Nanobody recognition of ABC-three component system middle component 6

The target is ABC-three component system middle component 6 from Mycoplasmopsis primatum.

Target sequence: MILPNKYIYLTESYYGLGALILQIIGKKKMTIDVIWEKFKEKYTPDNIYSFPNLQKILCTLIFLFTIKILNVNDKGEIYNENLEFNNL

Starting nanobody sequence: QVQLQESGGGLVQAGGSLRLSCAASGTTDSIKSMGWYRQAPGKERELVAGILLKVIKLYADSVKSRFTISRDNAKNTVYLQMNSLKPEDTAVYYCAALTVLPGMLQYWGQGTQVTVSS

A model of the two together, with the target as the first chain:
Amino acid sequence: MILPNKYIYLTESYYGLGALILQIIGKKKMTIDVIWEKFKEKYTPDNIYSFPNLQKILCTLIFLFTIKILNVNDKGEIYNENLEFNNL
Amino acid sequence: QVQLQESGGGLVQAGGSLRLSCAASGTTDSIKSMGWYRQAPGKERELVAGILLKVIKLYADSVKSRFTISRDNAKNTVYLQMNSLKPEDTAVYYCAALTVLPGMLQYWGQGTQVTVSS
Repeated sequence: MILPNKYIYLTESYYGLGALILQIIGKKKMTIDVIWEKFKEKYTPDNIYSFPNLQKILCTLIFLFTIKILNVNDKGEIYNENLEFNNL
Repeated sequence: QVQLQESGGGLVQAGGSLRLSCAASGTTDSIKSMGWYRQAPGKERELVAGILLKVIKLYADSVKSRFTISRDNAKNTVYLQMNSLKPEDTAVYYCAALTVLPGMLQYWGQGTQVTVSS
């Protein structure tokens, strides 16, 4: 039995989703629950070609952390490491 | 190159609790995520809970507030505390680990049966 879930397929499907997640986060810090709720408010199956399941969200986050775009603080809040923060 | 061994499944009455364990061995330094999936008969395997980078916890909406994932980093072991169990939680529960180098690969355990009787 051959499993078809190779890196090329995962990486290609996650670039678009990664951009949407980064737009939601912007310059803010958010927990995963807040990110997911805002994603579900903004996107529906009608306005996104393939609505992500939880697995796709997990893999996309791993990718963004791996390439050092995202980081997480001690409170479990996720943020874009390369943008200014609005916590002041 | 990652091996996963689950334990802790069984039969429990509705409203009860179980704690699943999954020990990882092998080349565990490359693991970026561990988590639990479940598969009921005739259904697709679904992610139930995951822990990413040892700190970020994700849950399926159907188990949020009832299930808690945790990790013992010294033992490379993740746990799933399952409270307020319902008959619809009946499934084979699989531990999974994701690695990212040299490629993104997912490793699976053999699965453990959880049966919730009404």

All structures and binding outcomes here are computed by a structure prediction model, not measured.

1. The first design changes the binder by T99Q/G103K and is predicted to bind far more weakly than the starting nanobody, which remains the reference. Neither Thr99 nor Gly103, both in CDR3, has a consistent target contact, and the variant cannot be placed reliably. Losing glycine may restrict the loop, but the contacts offer no explanation.

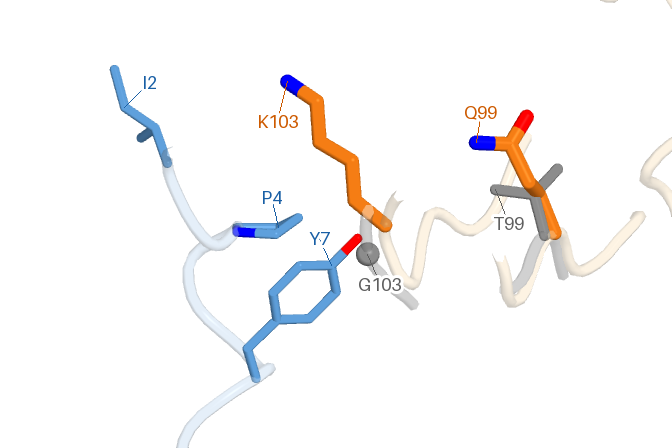
T99Q/G103K with target Ile2, Pro4 and Tyr7; old side chains are gray, new ones orange and target residues blue. Dashes in these pictures mark polar contacts in a single prediction; the description keeps to bonds found in a majority of the models.

2. With S33G/L52D, predicted binding is much weaker. Binder Leu52 in CDR2 lies against target Leu58, Leu61, Ile62 and Phe65, whereas Ser33 in CDR1 only grazes that helix. The new arrangement is uncertain. Burying a carboxylate among nonpolar groups is a likely cost, although the two changes are not separated.

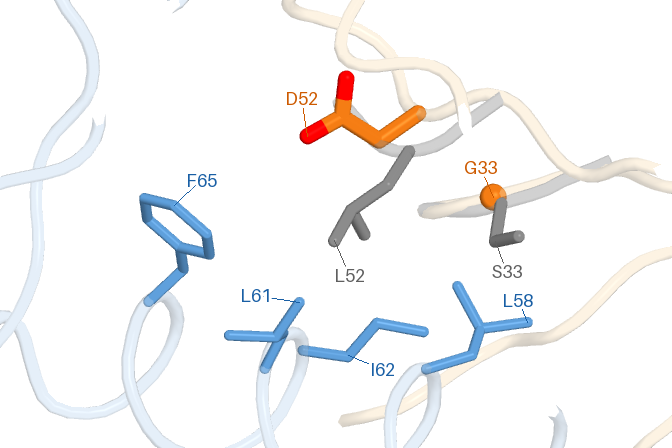
S33G/L52D laid onto the reference pose, with target Leu58, Leu61, Ile62 and Phe65.

3. K32P/V55I also weakens predicted binding greatly. In the reference, binder Lys32 in CDR1 skims target Ile62, and Val55 in CDR2 rests on target Val72. No dependable complex emerges for the variant. Proline could distort CDR1 by constraining its backbone, though this is only an inference.

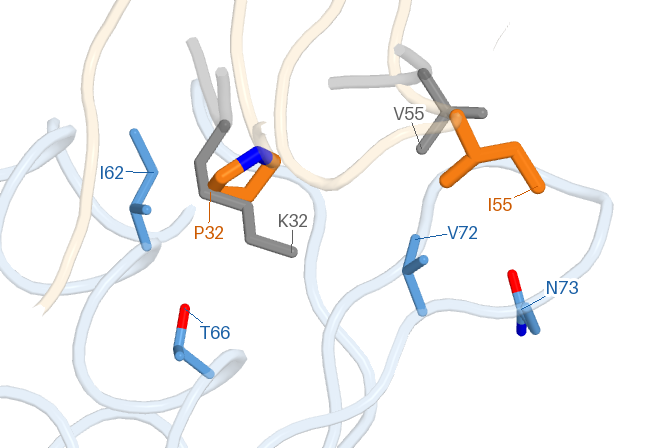
K32P/V55I with target Ile62, Thr66, Val72 and Asn73.

4. G103V/M104V leaves predicted binding essentially unchanged, and the reference stands. In CDR3, Val103 reaches target Tyr7 and Tyr9, where glycine had no lasting partner. The shorter Val104 keeps methionine's contact with target Leu10 but loses Cys59 and Ile62, so gain and loss may cancel.

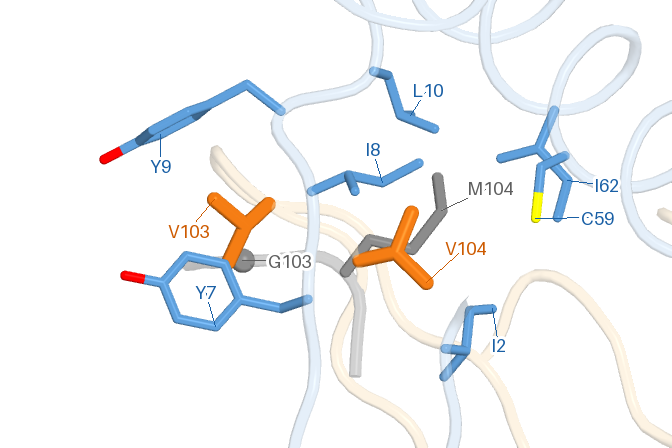
G103V/M104V with target Tyr7, Tyr9, Leu10, Cys59 and Ile62.

5. The L52R/Y59I design is predicted to bind more weakly. Both changes lie in CDR2, where Leu52 covers the target's nonpolar helix face and Tyr59 merely brushes target Leu54. The variant's placement is unreliable, but a long, charged arginine plausibly suits that face poorly, as aspartate may.

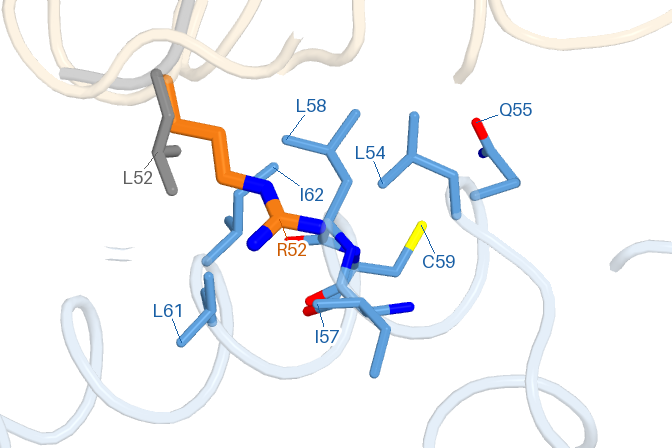
L52R laid onto the reference pose, with target Leu54, Leu58, Leu61 and Ile62.

6. With L98Y alone, the nanobody is predicted to bind more tightly, and this design becomes the reference. Leu98 in CDR3 meets only target Ile62, while tyrosine spans target Leu58, Cys59 and Ile62. The broad ring probably helps by covering more of the hydrophobic helix.

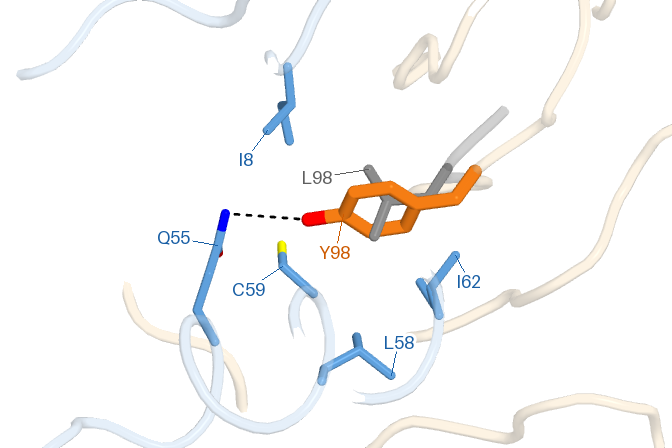
L98Y with target Gln55, Leu58, Cys59 and Ile62.

7. Adding M34I/Y59K makes predicted binding stronger, and both changes join Tyr98 in the reference. Binder position 34 in CDR1 has no persistent target contact with either side chain, and position 59 in CDR2 stays at the fringe of target Leu54. The contacts neither explain the gain nor assign it to one change.

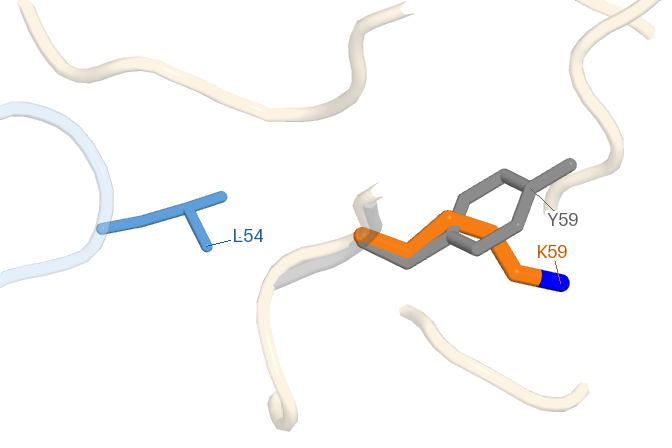
Y59K with target Leu54.

8. Predicted binding is weaker with K59Y/M104I. In this reference, binder Met104 lies against target Tyr14, Cys59 and Ile62, but isoleucine only grazes Cys59. Binder Leu58 also parts from target Leu58, while binder position 59 remains peripheral. Shorter reach in CDR3 may be responsible, as may the return to Tyr59.

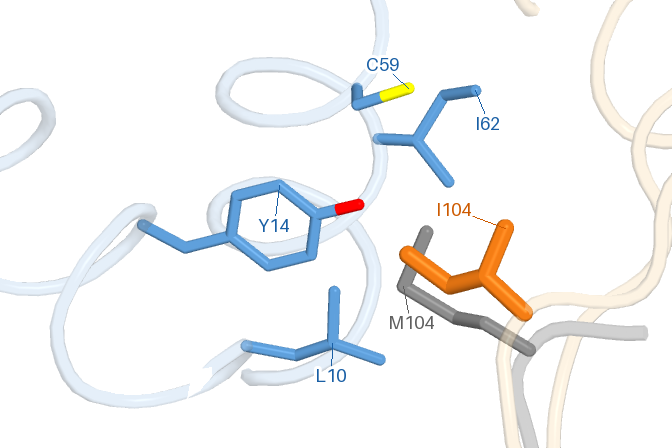
M104I with target Leu10, Tyr14, Cys59 and Ile62.

9. The CDR2 pair L53V/L58I is predicted to bind far more weakly. Binder Val53 still meets target Phe65, but Ile58 loses target Ile32 while keeping Leu54 and Leu58. Binder Leu52 and Tyr98 both lose target Leu58, although binder Ser33 gains target Ile62. Branching nearer the backbone may shift how the whole surface seats.

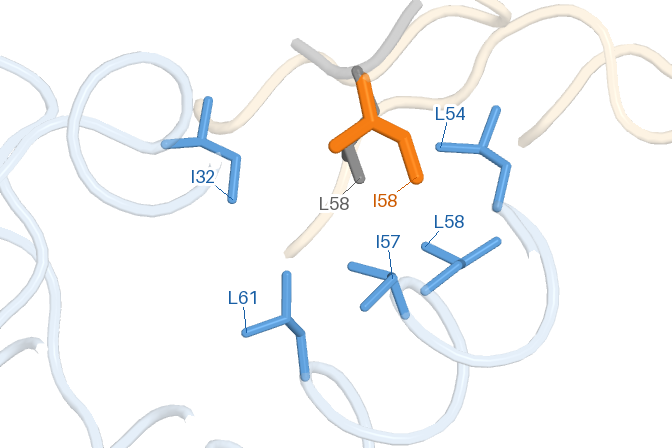
L58I with target Ile32, Leu54, Ile57, Leu58 and Leu61.

10. I56F/L58Y gives much weaker predicted binding. Binder Ile56 in CDR2 normally nestles among target Ile32, Phe65, Val72 and Ile78, with binder Leu58 sharing Ile32. Two aromatic rings may overfill this region, though the variant has no trustworthy placement to confirm it.

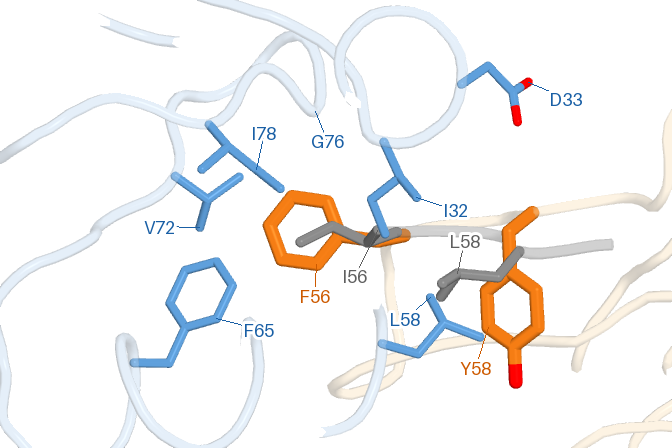
I56F/L58Y with target Ile32, Leu58, Phe65, Val72 and Ile78.

11. The K59M design is predicted to bind about as tightly as the reference, which keeps Lys59. Either side chain only skirts target Leu54, suggesting that charge matters little here. Elsewhere, binder Val55 gains target Gly76, while binder Leu58 and Met104 lose target Ile32 and Tyr14, respectively, with little net effect.

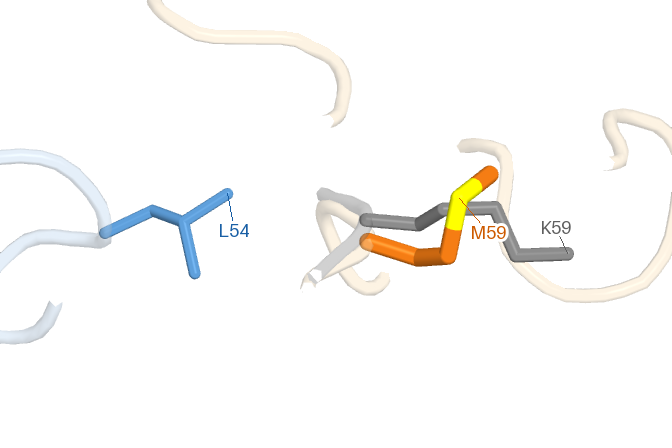
K59M with target Leu54.

12. After the single change L58V, predicted binding is far weaker. Binder Leu58 bridges target Ile32, Leu54 and Leu58, whereas valine, one carbon shorter, reaches only Ile32. Binder Tyr98 also loses target Leu58, and Met104 loses target Tyr14 and Cys59. Leucine's reach therefore seems to support the fit well beyond CDR2.

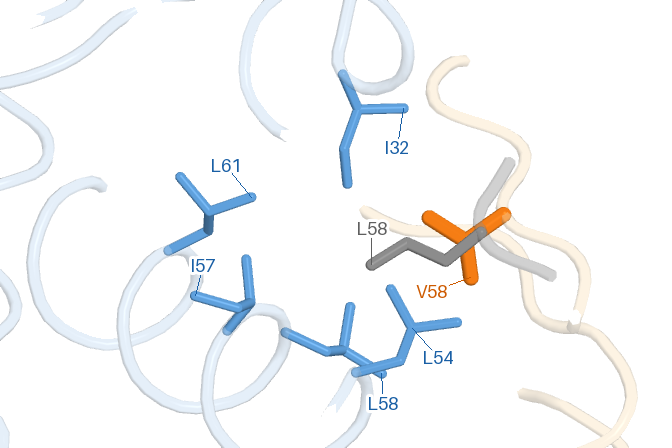
L58V with target Ile32, Leu54, Ile57, Leu58 and Leu61.

13. A design carrying I56Y/Y98L is predicted to bind much more weakly. Its pose is unresolved, but it removes binder Tyr98, which in this reference adds a hydrogen bond with target Gln55 to its nonpolar contacts. Undoing that earlier gain probably contributes, and tyrosine may also crowd the hydrophobic pocket that holds binder Ile56.

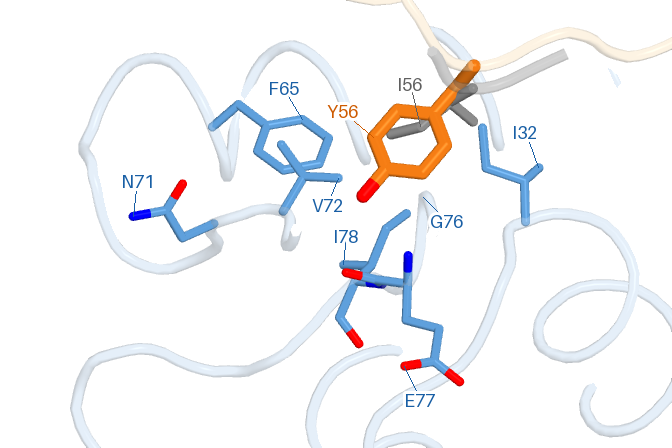
I56Y with target Ile32, Phe65, Val72 and Ile78.

14. L53I makes predicted binding weaker. Binder Ile53 retains leucine's contact with target Phe65 and adds Val72, yet neighbouring binder Leu52 loses target Leu58. The extra contact may come at the expense of the loop's fit along the helix.

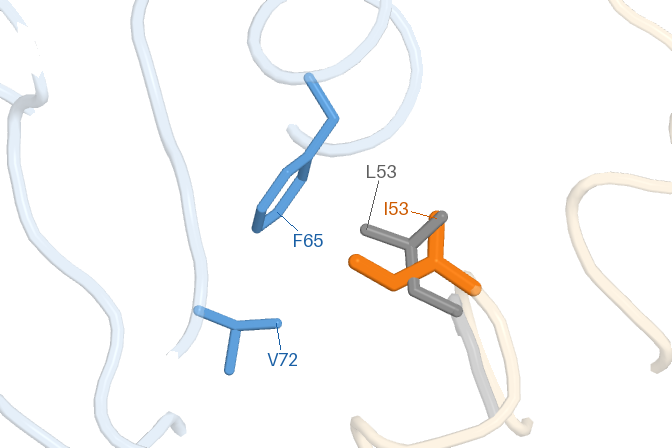
L53I with target Phe65 and Val72.

15. Predicted binding is much weaker for I56L/V100T. Binder Leu56 keeps target Phe65, Val72 and Ile78 but trades Ile32 for Gly76. In CDR3, the more polar Thr100 gives up valine's contact with target Thr66. Either loss could matter, and the pair does not distinguish them.

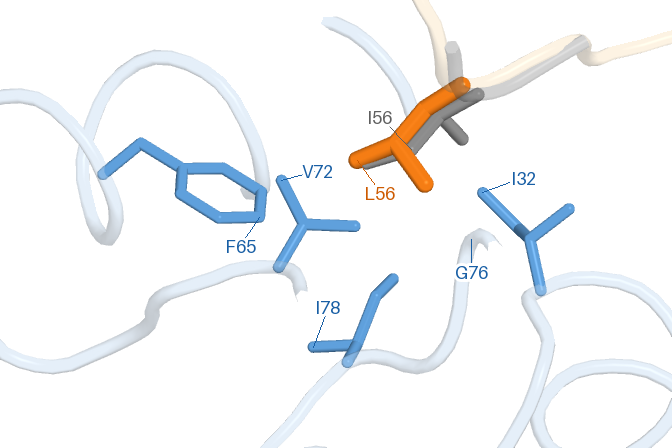
I56L with target Ile32, Phe65, Val72, Gly76 and Ile78.

16. The P102Y/L105E design is predicted to bind more tightly and becomes the reference. Neither CDR3 position holds a consistent target contact before or after, so direct contacts do not account for the gain. An effect on loop shape or longer-range electrostatics is possible.

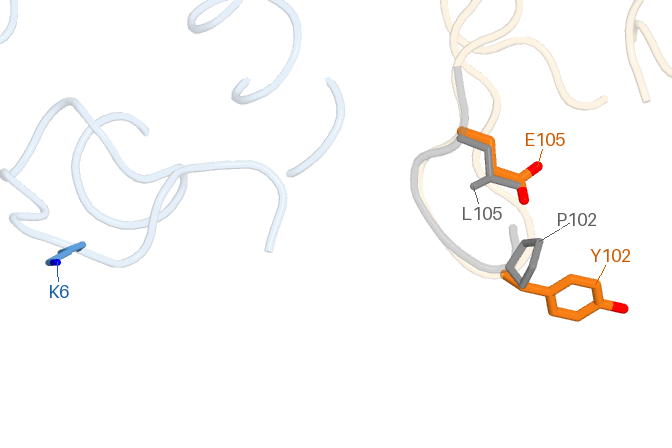
P102Y/L105E with target Lys6.

17. With L53V on its own, predicted binding is far weaker. Binder Val53 meets target Phe65 just as leucine does, so no lost partner explains the drop. Together with L53I, this suggests that branching at the beta carbon fits poorly here. It also means that the loss in design 9 cannot simply be assigned to L58I.

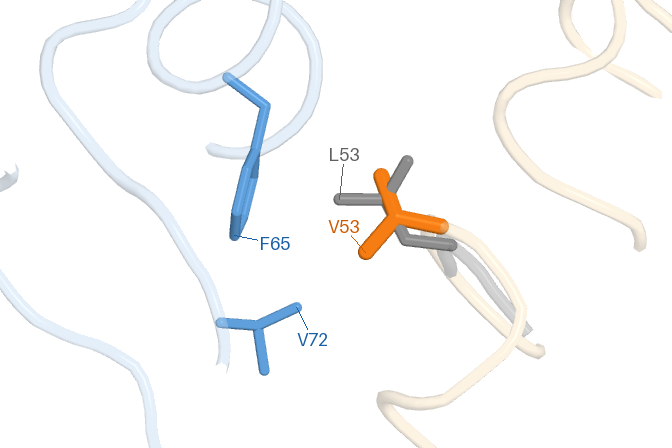
L53V with target Phe65 and Val72.

18. Y98Q/V100Q leads to weaker predicted binding. Binder Gln98 keeps target Ile62 but loses Leu58, Cys59 and the hydrogen bond to Gln55, while Gln100 lacks even valine's light contact with target Ile62 and Thr66. Binder Lys32 gains target Ile62 and binder Lys64 forms a salt bridge with target Glu37, apparently too little to replace the lost nonpolar cover.

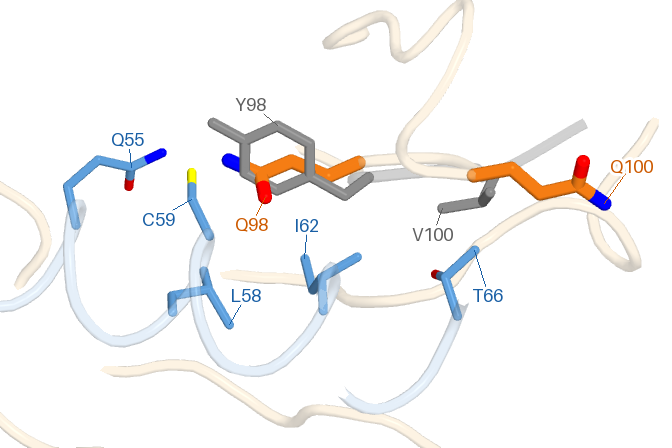
Y98Q/V100Q with target Gln55, Leu58, Cys59, Ile62 and Thr66.

19. For V55I/V100I, predicted binding is about the same, and the reference is retained. Binder Ile55 adds target Asp74 to Val72 and Gly76, Ile100 settles against target Ile62, and framework Leu47 gains target Gln55. These additions bring no evident benefit. The tolerance of Ile55 here points toward proline as the likelier problem in design 3.

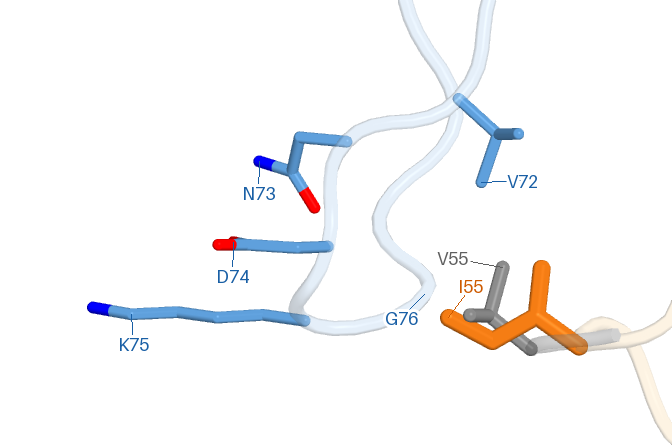
V55I with target Val72, Asp74 and Gly76.

The best design overall is design 16, which carries M34I/Y59K/L98Y/P102Y/L105E. It is predicted to bind far more tightly than the starting nanobody, with moderate confidence in the modelled interface.

Final nanobody sequence: QVQLQESGGGLVQAGGSLRLSCAASGTTDSIKSIGWYRQAPGKERELVAGILLKVIKLKADSVKSRFTISRDNAKNTVYLQMNSLKPEDTAVYYCAAYTVLYGMEQYWGQGTQVTVSS

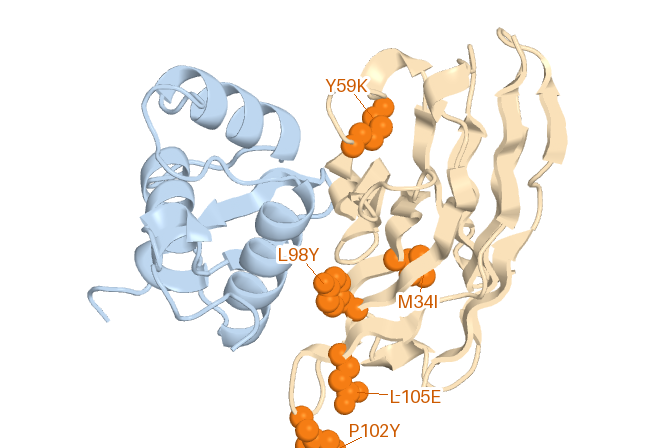
The final complex, with the target pale blue, the binder pale orange and side chains that differ from the start as orange spheres.

The predictions favor a closely fitted nonpolar surface against the target helix from Leu54 to Phe65 and the adjoining Ile32, Val72 and Ile78. The binder's CDR2 supplies most of it: Leu52 on the helix, Leu53 against target Phe65, Ile56 in the pocket, and Leu58 bridging the helix and target Ile32. In CDR3, tyrosine at position 98 gives the only gain traced to a single change, and Met104 adds contact with target Ile62. The framework contributes contacts that these designs leave untested: binder Leu47 lies on the helix, Tyr37 hydrogen-bonds to target Gln55, and Asp61 pairs with target Trp36 and Lys40.

On the binder, the predictions tolerate lysine or methionine at 59 and valine or isoleucine at 55 and 100. They favor Ile34 with Lys59, and Tyr102 with Glu105, for reasons the contacts leave open. They argue most directly against beta-branched residues at 53 and shortening Leu58 to valine. Paired changes also suggest avoiding charge at 52, aromatic bulk at 56 and 58, proline at 32, and glutamines in place of Tyr98 and Val100.